A surface made mostly of loops, rich in threonine, serine and aspartate, poses a chemical problem: a binder must find nonpolar patches to cover while satisfying the polar groups it takes away from water. The site here lies on a phage tail protein from a Pseudomonadota bacterium, and the binder is a nanobody. All structures and binding outcomes are computed predictions, not experimental findings.

Target, possibly one domain of the protein: MIYRNFYKTISDGTIDLDSDTIKVMLCDGSYVPDISHEFKSHITGEVTGTGYTAGGATLANKSIVLDGNESKFDADDVIWGGSTLTARFAVMYASTGVDATSPLIGVWDFGSDKSTNNSAFELTWSSTGILRFKAAA

Starting nanobody: QVQLVESGGGLVQPGGSLRLSCAASGFTFSNYIMNWYRQVPGQGLEWVTSIFPFGFTNYADSVKGRFTVSRDNPKSTVSLQMNSLKPEDTGVYYCMAVTLRDENDRHWGQGTQVTVSS

A model of the two together, with the target as the first chain:
């Protein structure tokens, strides 16, 4: 799910997906995804646990490329090694280090609680990329 | 050398208005999100408002509708218009700059005192 405000922030140049600090955080099932949430300060239920640092992980090796008639945003998969945690959602946002100024991008629902016990928690992005921007048919 | 210098603070009666200003130098102002924070006696440091390079603004609920933030990128200034002031708005107001390009890059001003009292 893409947060409604992301369409504004990407359109007006607030977020540059390629050059800005983009992070992904993990939330447990107490978070209720809400399309109208705008900033990291609106997010609740961030997980705690060994191997996880509050605020989540920074995306590495980000790219934006043309792929046919679409633009594709992609990055490396994300791994929390040696982790002990339970998560239901991944929430992506652009970060200033200040929650009230860190705009939300999207939330991914794992469909059920996913747990690790002193092992790697991995977010593997789709082979077609993290986000795709395409013209209407 | 980065500098943020606040001005415009003072004593005002409840219901009155003040306009704060923050002059910035030593960095590319148009690349930074500008923020106002306040230190209210007994409550610690509180975020008040932010304004993004392209004019997007966000306000704390306690000030929404009463305060208006604006920026002048050519002049490297950010302003805070404070209307309908209340005693609970009393505090030291700080200007602060951050950027999405580096979450560890932040700069603080020295603060300006605002006192709302009869």

Numbering is sequential along each chain rather than by an antibody scheme, and every change is made in the binder.

## Round 1: position 106

R to W at position 106, in CDR3, is predicted to bind worse than the start. The arginine hydrogen-bonds to the backbone of target G97, whereas the tryptophan variant cannot be placed reliably. A rigid ring is probably a poor substitute for a long, flexible donor.

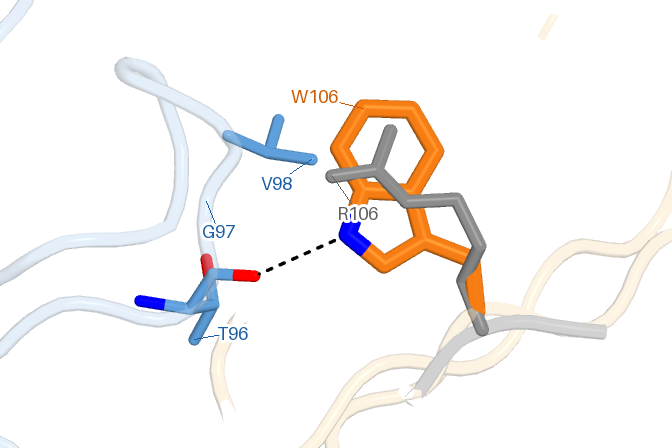
R to W at position 106 near target T96, G97 and V98, with the old side chain gray, the new one orange and target residues blue. In every panel, a dashed line is a polar contact in that particular model; a bond that most other predictions lack is treated as absent in the text.

## Round 2: positions 101 and 103

With R to T at position 101 and E to M at position 103, both in CDR3, predicted binding is far weaker. Binder R101 only grazes the target, but E103 forms a salt bridge with target K23 and a hydrogen bond to S95. Methionine cannot replace that charge, a plausible cause, although the changes are not separated and the new pose is uncertain.

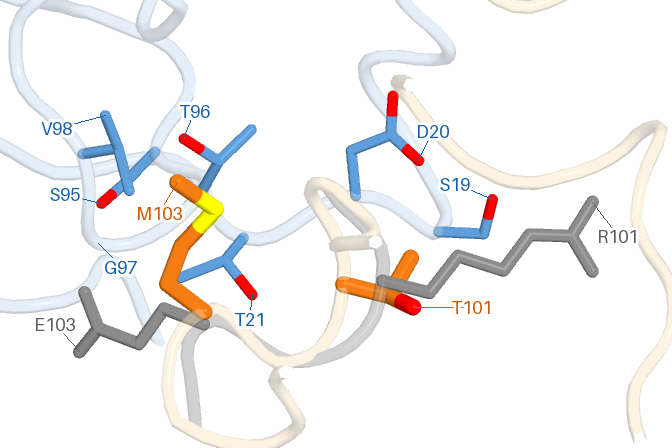
R to T at position 101 and E to M at position 103, laid onto the earlier pose near target D20, T21 and S95.

## Round 3: position 58

N to W at position 58, in CDR2, is expected to reduce affinity. The asparagine rests against target F39, and no dependable pose emerges with tryptophan. The larger ring may simply lack room.

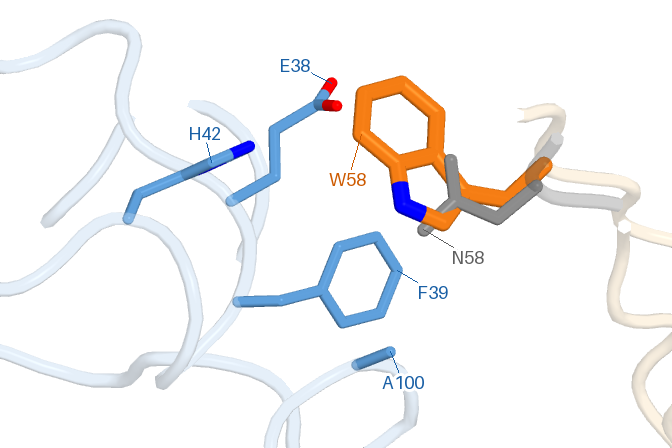
N to W at position 58 near target E38, F39, H42 and A100.

## Round 4: position 50

S to P at position 50, in CDR2, leaves predicted binding essentially unchanged. Either residue only brushes target T101, which may explain the tolerance. Binder L100 and E103 gain packing with target P103 and K23 respectively, but the start remains the running best.

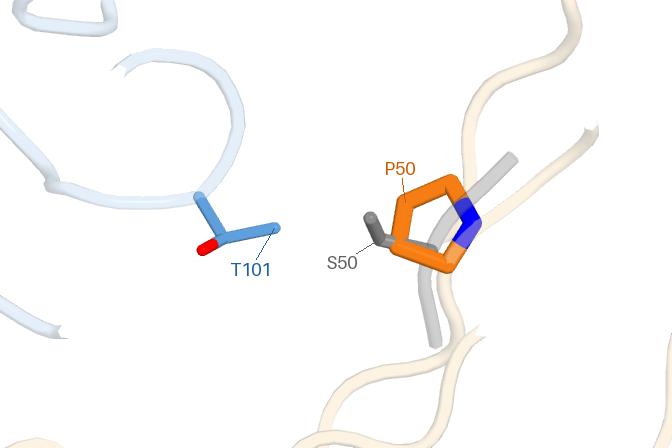
S to P at position 50 beside target T101.

## Round 5: positions 33 and 100

Combining I to T at position 33 with L to W at position 100 greatly reduces predicted binding. Binder I33, in CDR1, lies against target T101. Binder L100, in CDR3, nestles among target T14, D20, A94, S95 and T96, its backbone hydrogen-bonded to T21. Tryptophan may overfill this space, but the variant has no reliable pose and either change could contribute.

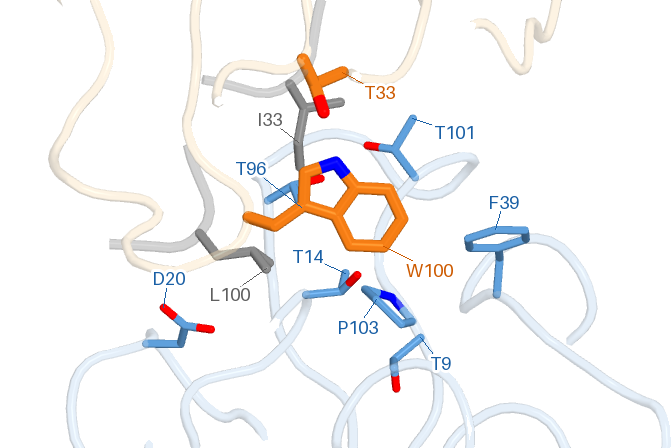
I to T at position 33 and L to W at position 100 near target T14, D20, T96 and T101.

## Round 6: positions 58 and 100

N to I at position 58 with L to Y at position 100 is predicted to bind far worse. The changes affect both the contact with target F39 and the leucine's niche, and the resulting arrangement is unresolved. Aromatic bulk at position 100 is again a suspect, though not an isolated one.

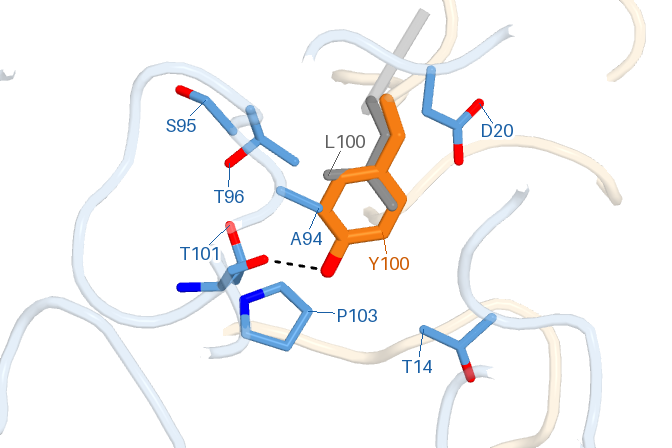
L to Y at position 100 among target T14, D20, A94, S95 and T96.

## Round 7: position 52

After F to L at position 52, in CDR2, predicted binding is weaker. The phenylalanine spans target T14, F39, T101 and P103. Leucine keeps the hydrophobic character but probably cannot cover the same surface; its own contacts remain uncertain.

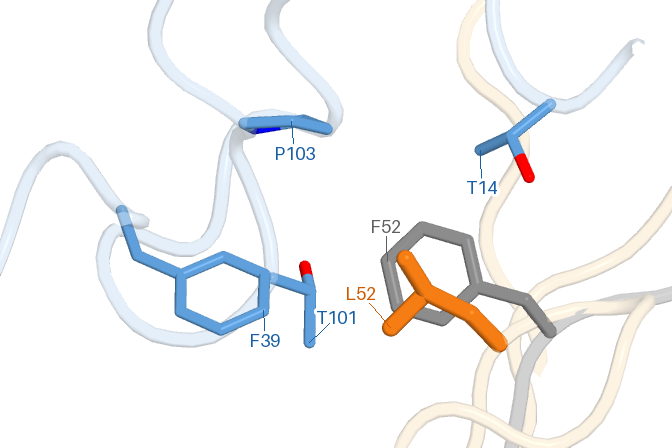
F to L at position 52 near target T14, F39, T101 and P103.

## Round 8: position 100

L to I at position 100 is expected to reduce affinity sharply. The leucine's close packing and backbone bonds to target T21 give way to an uncertain pose. Isoleucine is the same size but branches next to the backbone, so shape appears to matter here.

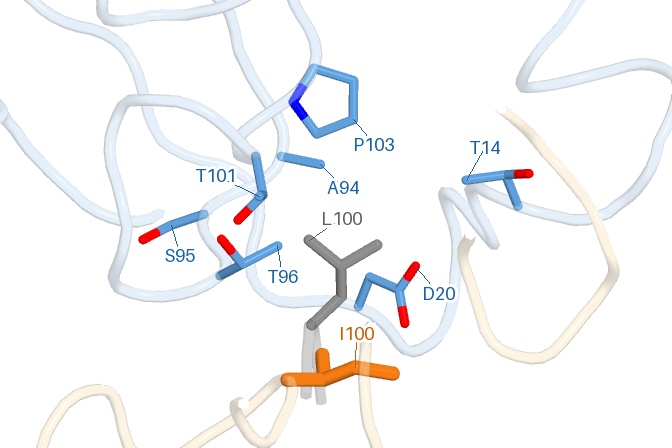
L to I at position 100 among target T14, D20, A94, S95 and T96.

## Round 9: position 35

N to F at position 35, in CDR1, is far inferior by the score. The asparagine scarcely reaches target T101, and the variant cannot be positioned with confidence. A light contact need not mean spare room: the ring may crowd the interface or the nanobody itself.

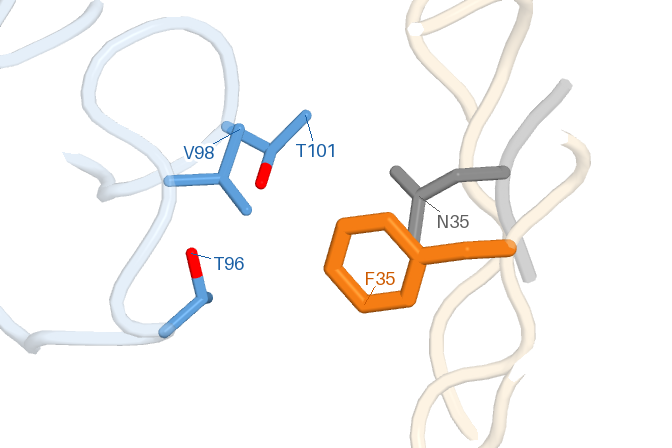
N to F at position 35 near target T96, V98 and T101.

## Round 10: positions 99 and 100

T to Q at position 99 with L to I at position 100 makes predicted binding much weaker. Binder T99, in CDR3, only skims target S95 and T96, and the variant yields no trustworthy contacts. Round 8 suggests that isoleucine alone could account for the loss.

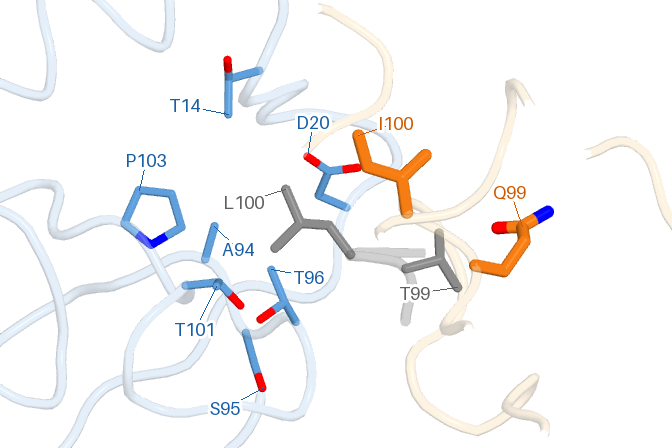
T to Q at position 99 and L to I at position 100 near target D20, S95 and T96.

## Round 11: positions 98 and 102

V to S at position 98 with D to S at position 102, both in CDR3, is predicted to bind better. The valine packs against target T96, which its replacement only grazes, while position 102 stays in faint contact with target T21. Elsewhere, binder F56 gains target T9, binder E103 gains target G97, and the binder's R101 backbone bonds to target T21. Binder I33 loses target T101.

Smaller side chains may let the loop settle, or removing a negative charge near target D20 may help. Both serines carry forward in the new running best.

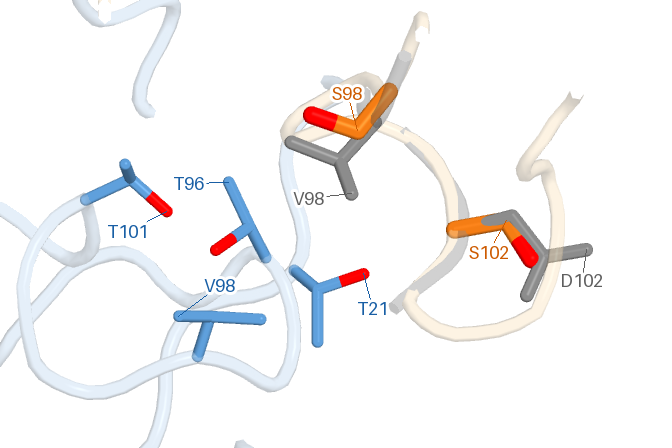
V to S at position 98 and D to S at position 102 near target T21 and T96.

## Round 12: position 56

With F to Y at position 56, in CDR2, predicted binding is improved. Tyrosine keeps the packing against target T9 and F39, extends it to N5, and hydrogen-bonds to N5 and E38. Its hydroxyl seems to suit this polar edge, and the change joins the running best.

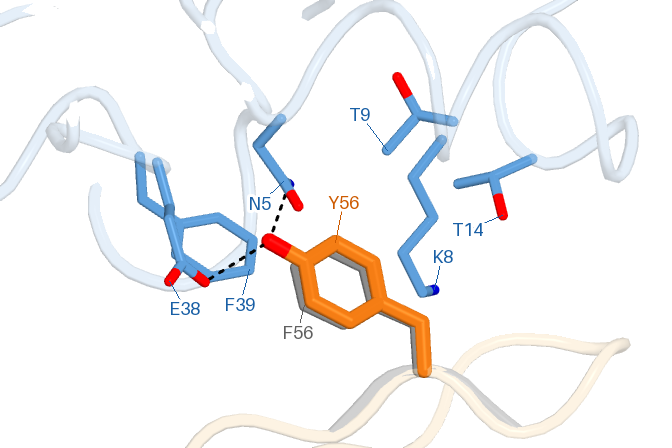
F to Y at position 56 near target N5, T9, E38 and F39.

## Round 13: position 106

R to F at position 106 is predicted to bind far worse. In the running best, arginine hydrogen-bonds to the backbone of target T96 and G97; phenylalanine merely leans on G97. Binder F54 also loses target D12, and binder E103 loses target G97. Packing apparently cannot compensate for the missing donor.

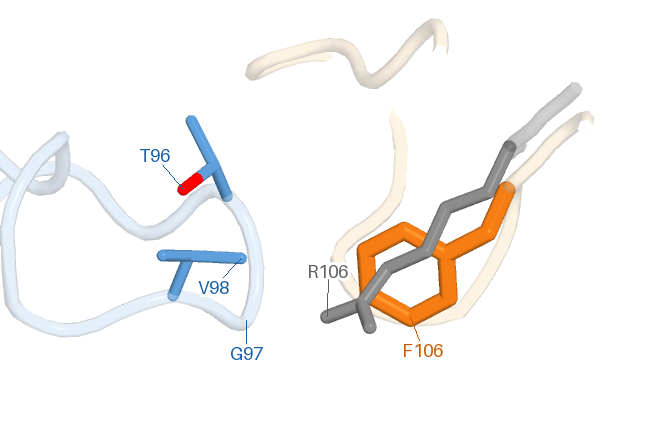
R to F at position 106 near target T96, G97 and V98.

## Round 14: position 106

Predicted binding is greatly reduced by R to D at position 106. Aspartate is short and cannot donate to the target's backbone carbonyls, and no convincing pose appears. Together with the aromatic variants, this points to a need for arginine's reach and hydrogen bonding.

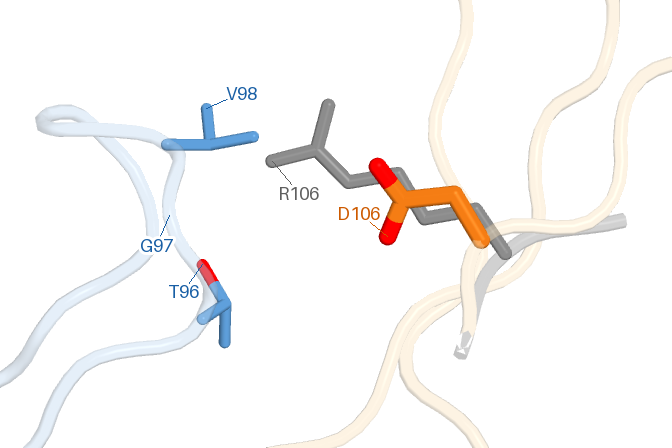
R to D at position 106 near target T96, G97 and V98.

## Round 15: position 100

L to I at position 100, now on the updated running best, is again far inferior by the score. Leucine here touches target D20, A94, S95, T96 and P103, while isoleucine leaves the complex poorly defined. The apparent shape preference persists despite the neighboring serines.

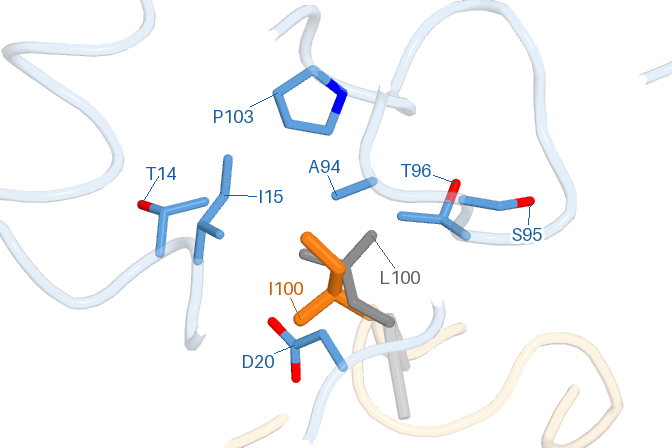
L to I at position 100 among target D20, A94, S95, T96 and P103.

## Round 16: positions 56 and 99

Y to L at position 56 with T to S at position 99 is expected to enhance affinity. Leucine retains target F39 but gives up N5, T9 and E38, and serine skims target S95 and T96 just as threonine does. The contacts do not explain the gain, and neither change can take sole credit. Both enter the running best.

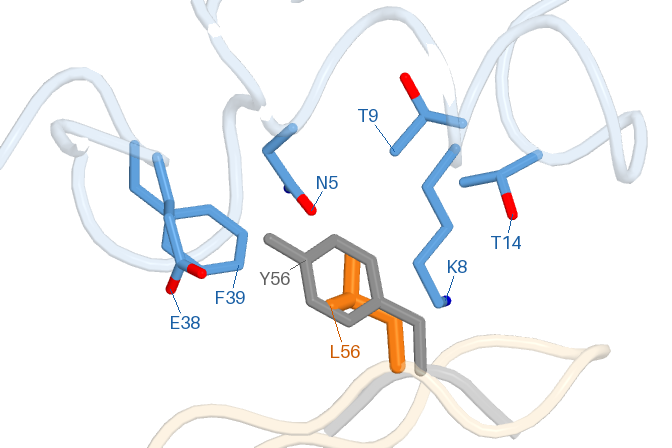
Y to L at position 56 near target N5, T9, E38 and F39.

## Round 17: positions 100 and 102

With L to K at position 100 and S to Q at position 102, predicted binding is far weaker. Lysine forms a salt bridge with target D20 and bonds to the T14 backbone, but most of the leucine's packing and its bonds to target T21 vanish. Glutamine makes no lasting contact. Binder R101 loses its bond to target T21, and binder E103 its links to target K23 and S95. The new ion pair seems poor compensation for a disturbed loop.

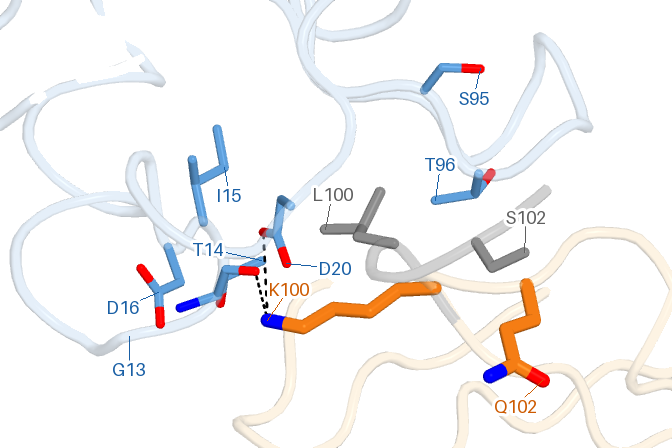
L to K at position 100 and S to Q at position 102 near target T14, D20 and S95.

## Round 18: positions 54 and 101

F to N at position 54 with R to E at position 101 is predicted to bind much worse. In CDR2, packing against target D12 and G13 is traded for a hydrogen bond to T14. Binder R101 by now bonds to target S19 and pairs with D20; glutamate keeps the backbone bond to target T21 but sets a like charge beside D20.

Binder L56, L100 and R106 also lose contacts, though I33 gains target T96. Repulsion is a likely contributor, but the lost ring may matter too.

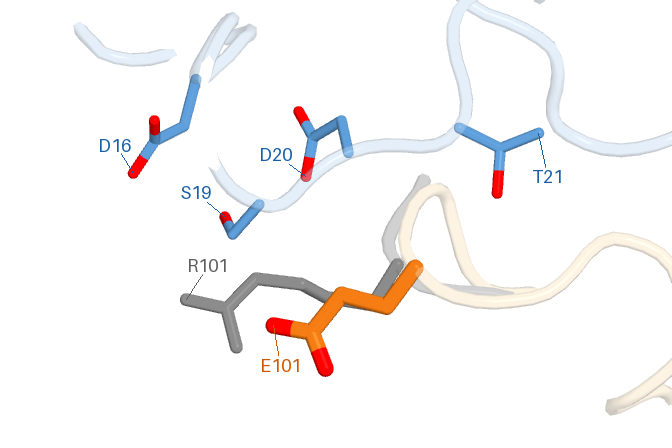
R to E at position 101 near target D16, S19, D20 and T21.

## What the target wants

The overall best is the round 16 design, predicted to bind far better than the start. It carries F to L at position 56, V to S at position 98, T to S at position 99 and D to S at position 102.

Final nanobody: QVQLVESGGGLVQPGGSLRLSCAASGFTFSNYIMNWYRQVPGQGLEWVTSIFPFGLTNYADSVKGRFTVSRDNPKSTVSLQMNSLKPEDTGVYYCMASSLRSENDRHWGQGTQVTVSS

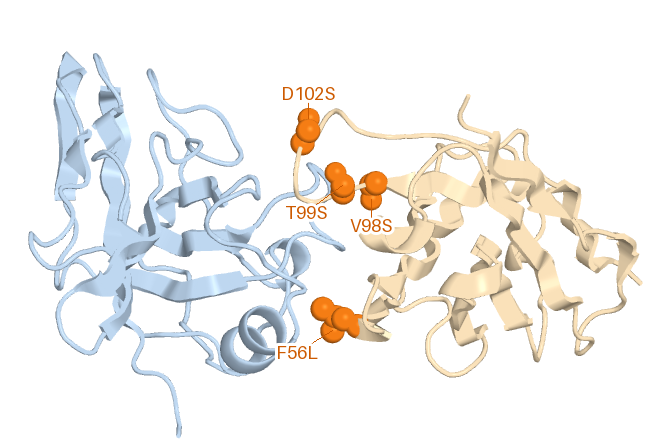
The whole final complex, with the target pale blue, the binder pale orange and side chains that differ from the start as orange spheres.

The predictions favor a CDR3 built around L100, fitted against target A94 to T96 and backbone-bonded to T21. Around it they favor complementary polar groups: binder R101 for target S19 and D20, binder E103 for target K23 and S95, and binder R106 for the target backbone at T96. Small serines suit positions 98, 99 and 102, although their individual contributions are unknown.

In CDR2, the predictions favor aromatic F52 and compact N58 against target F39, with more freedom at position 56. Binder F54 covers target D12 and G13, and framework W47 rests on target A100. The changes they disfavor are replacing L100, even with isoleucine, removing the arginine at position 106, and adding large rings at positions 35 or 58. Paired changes also argue against disturbing the charges at positions 101 and 103.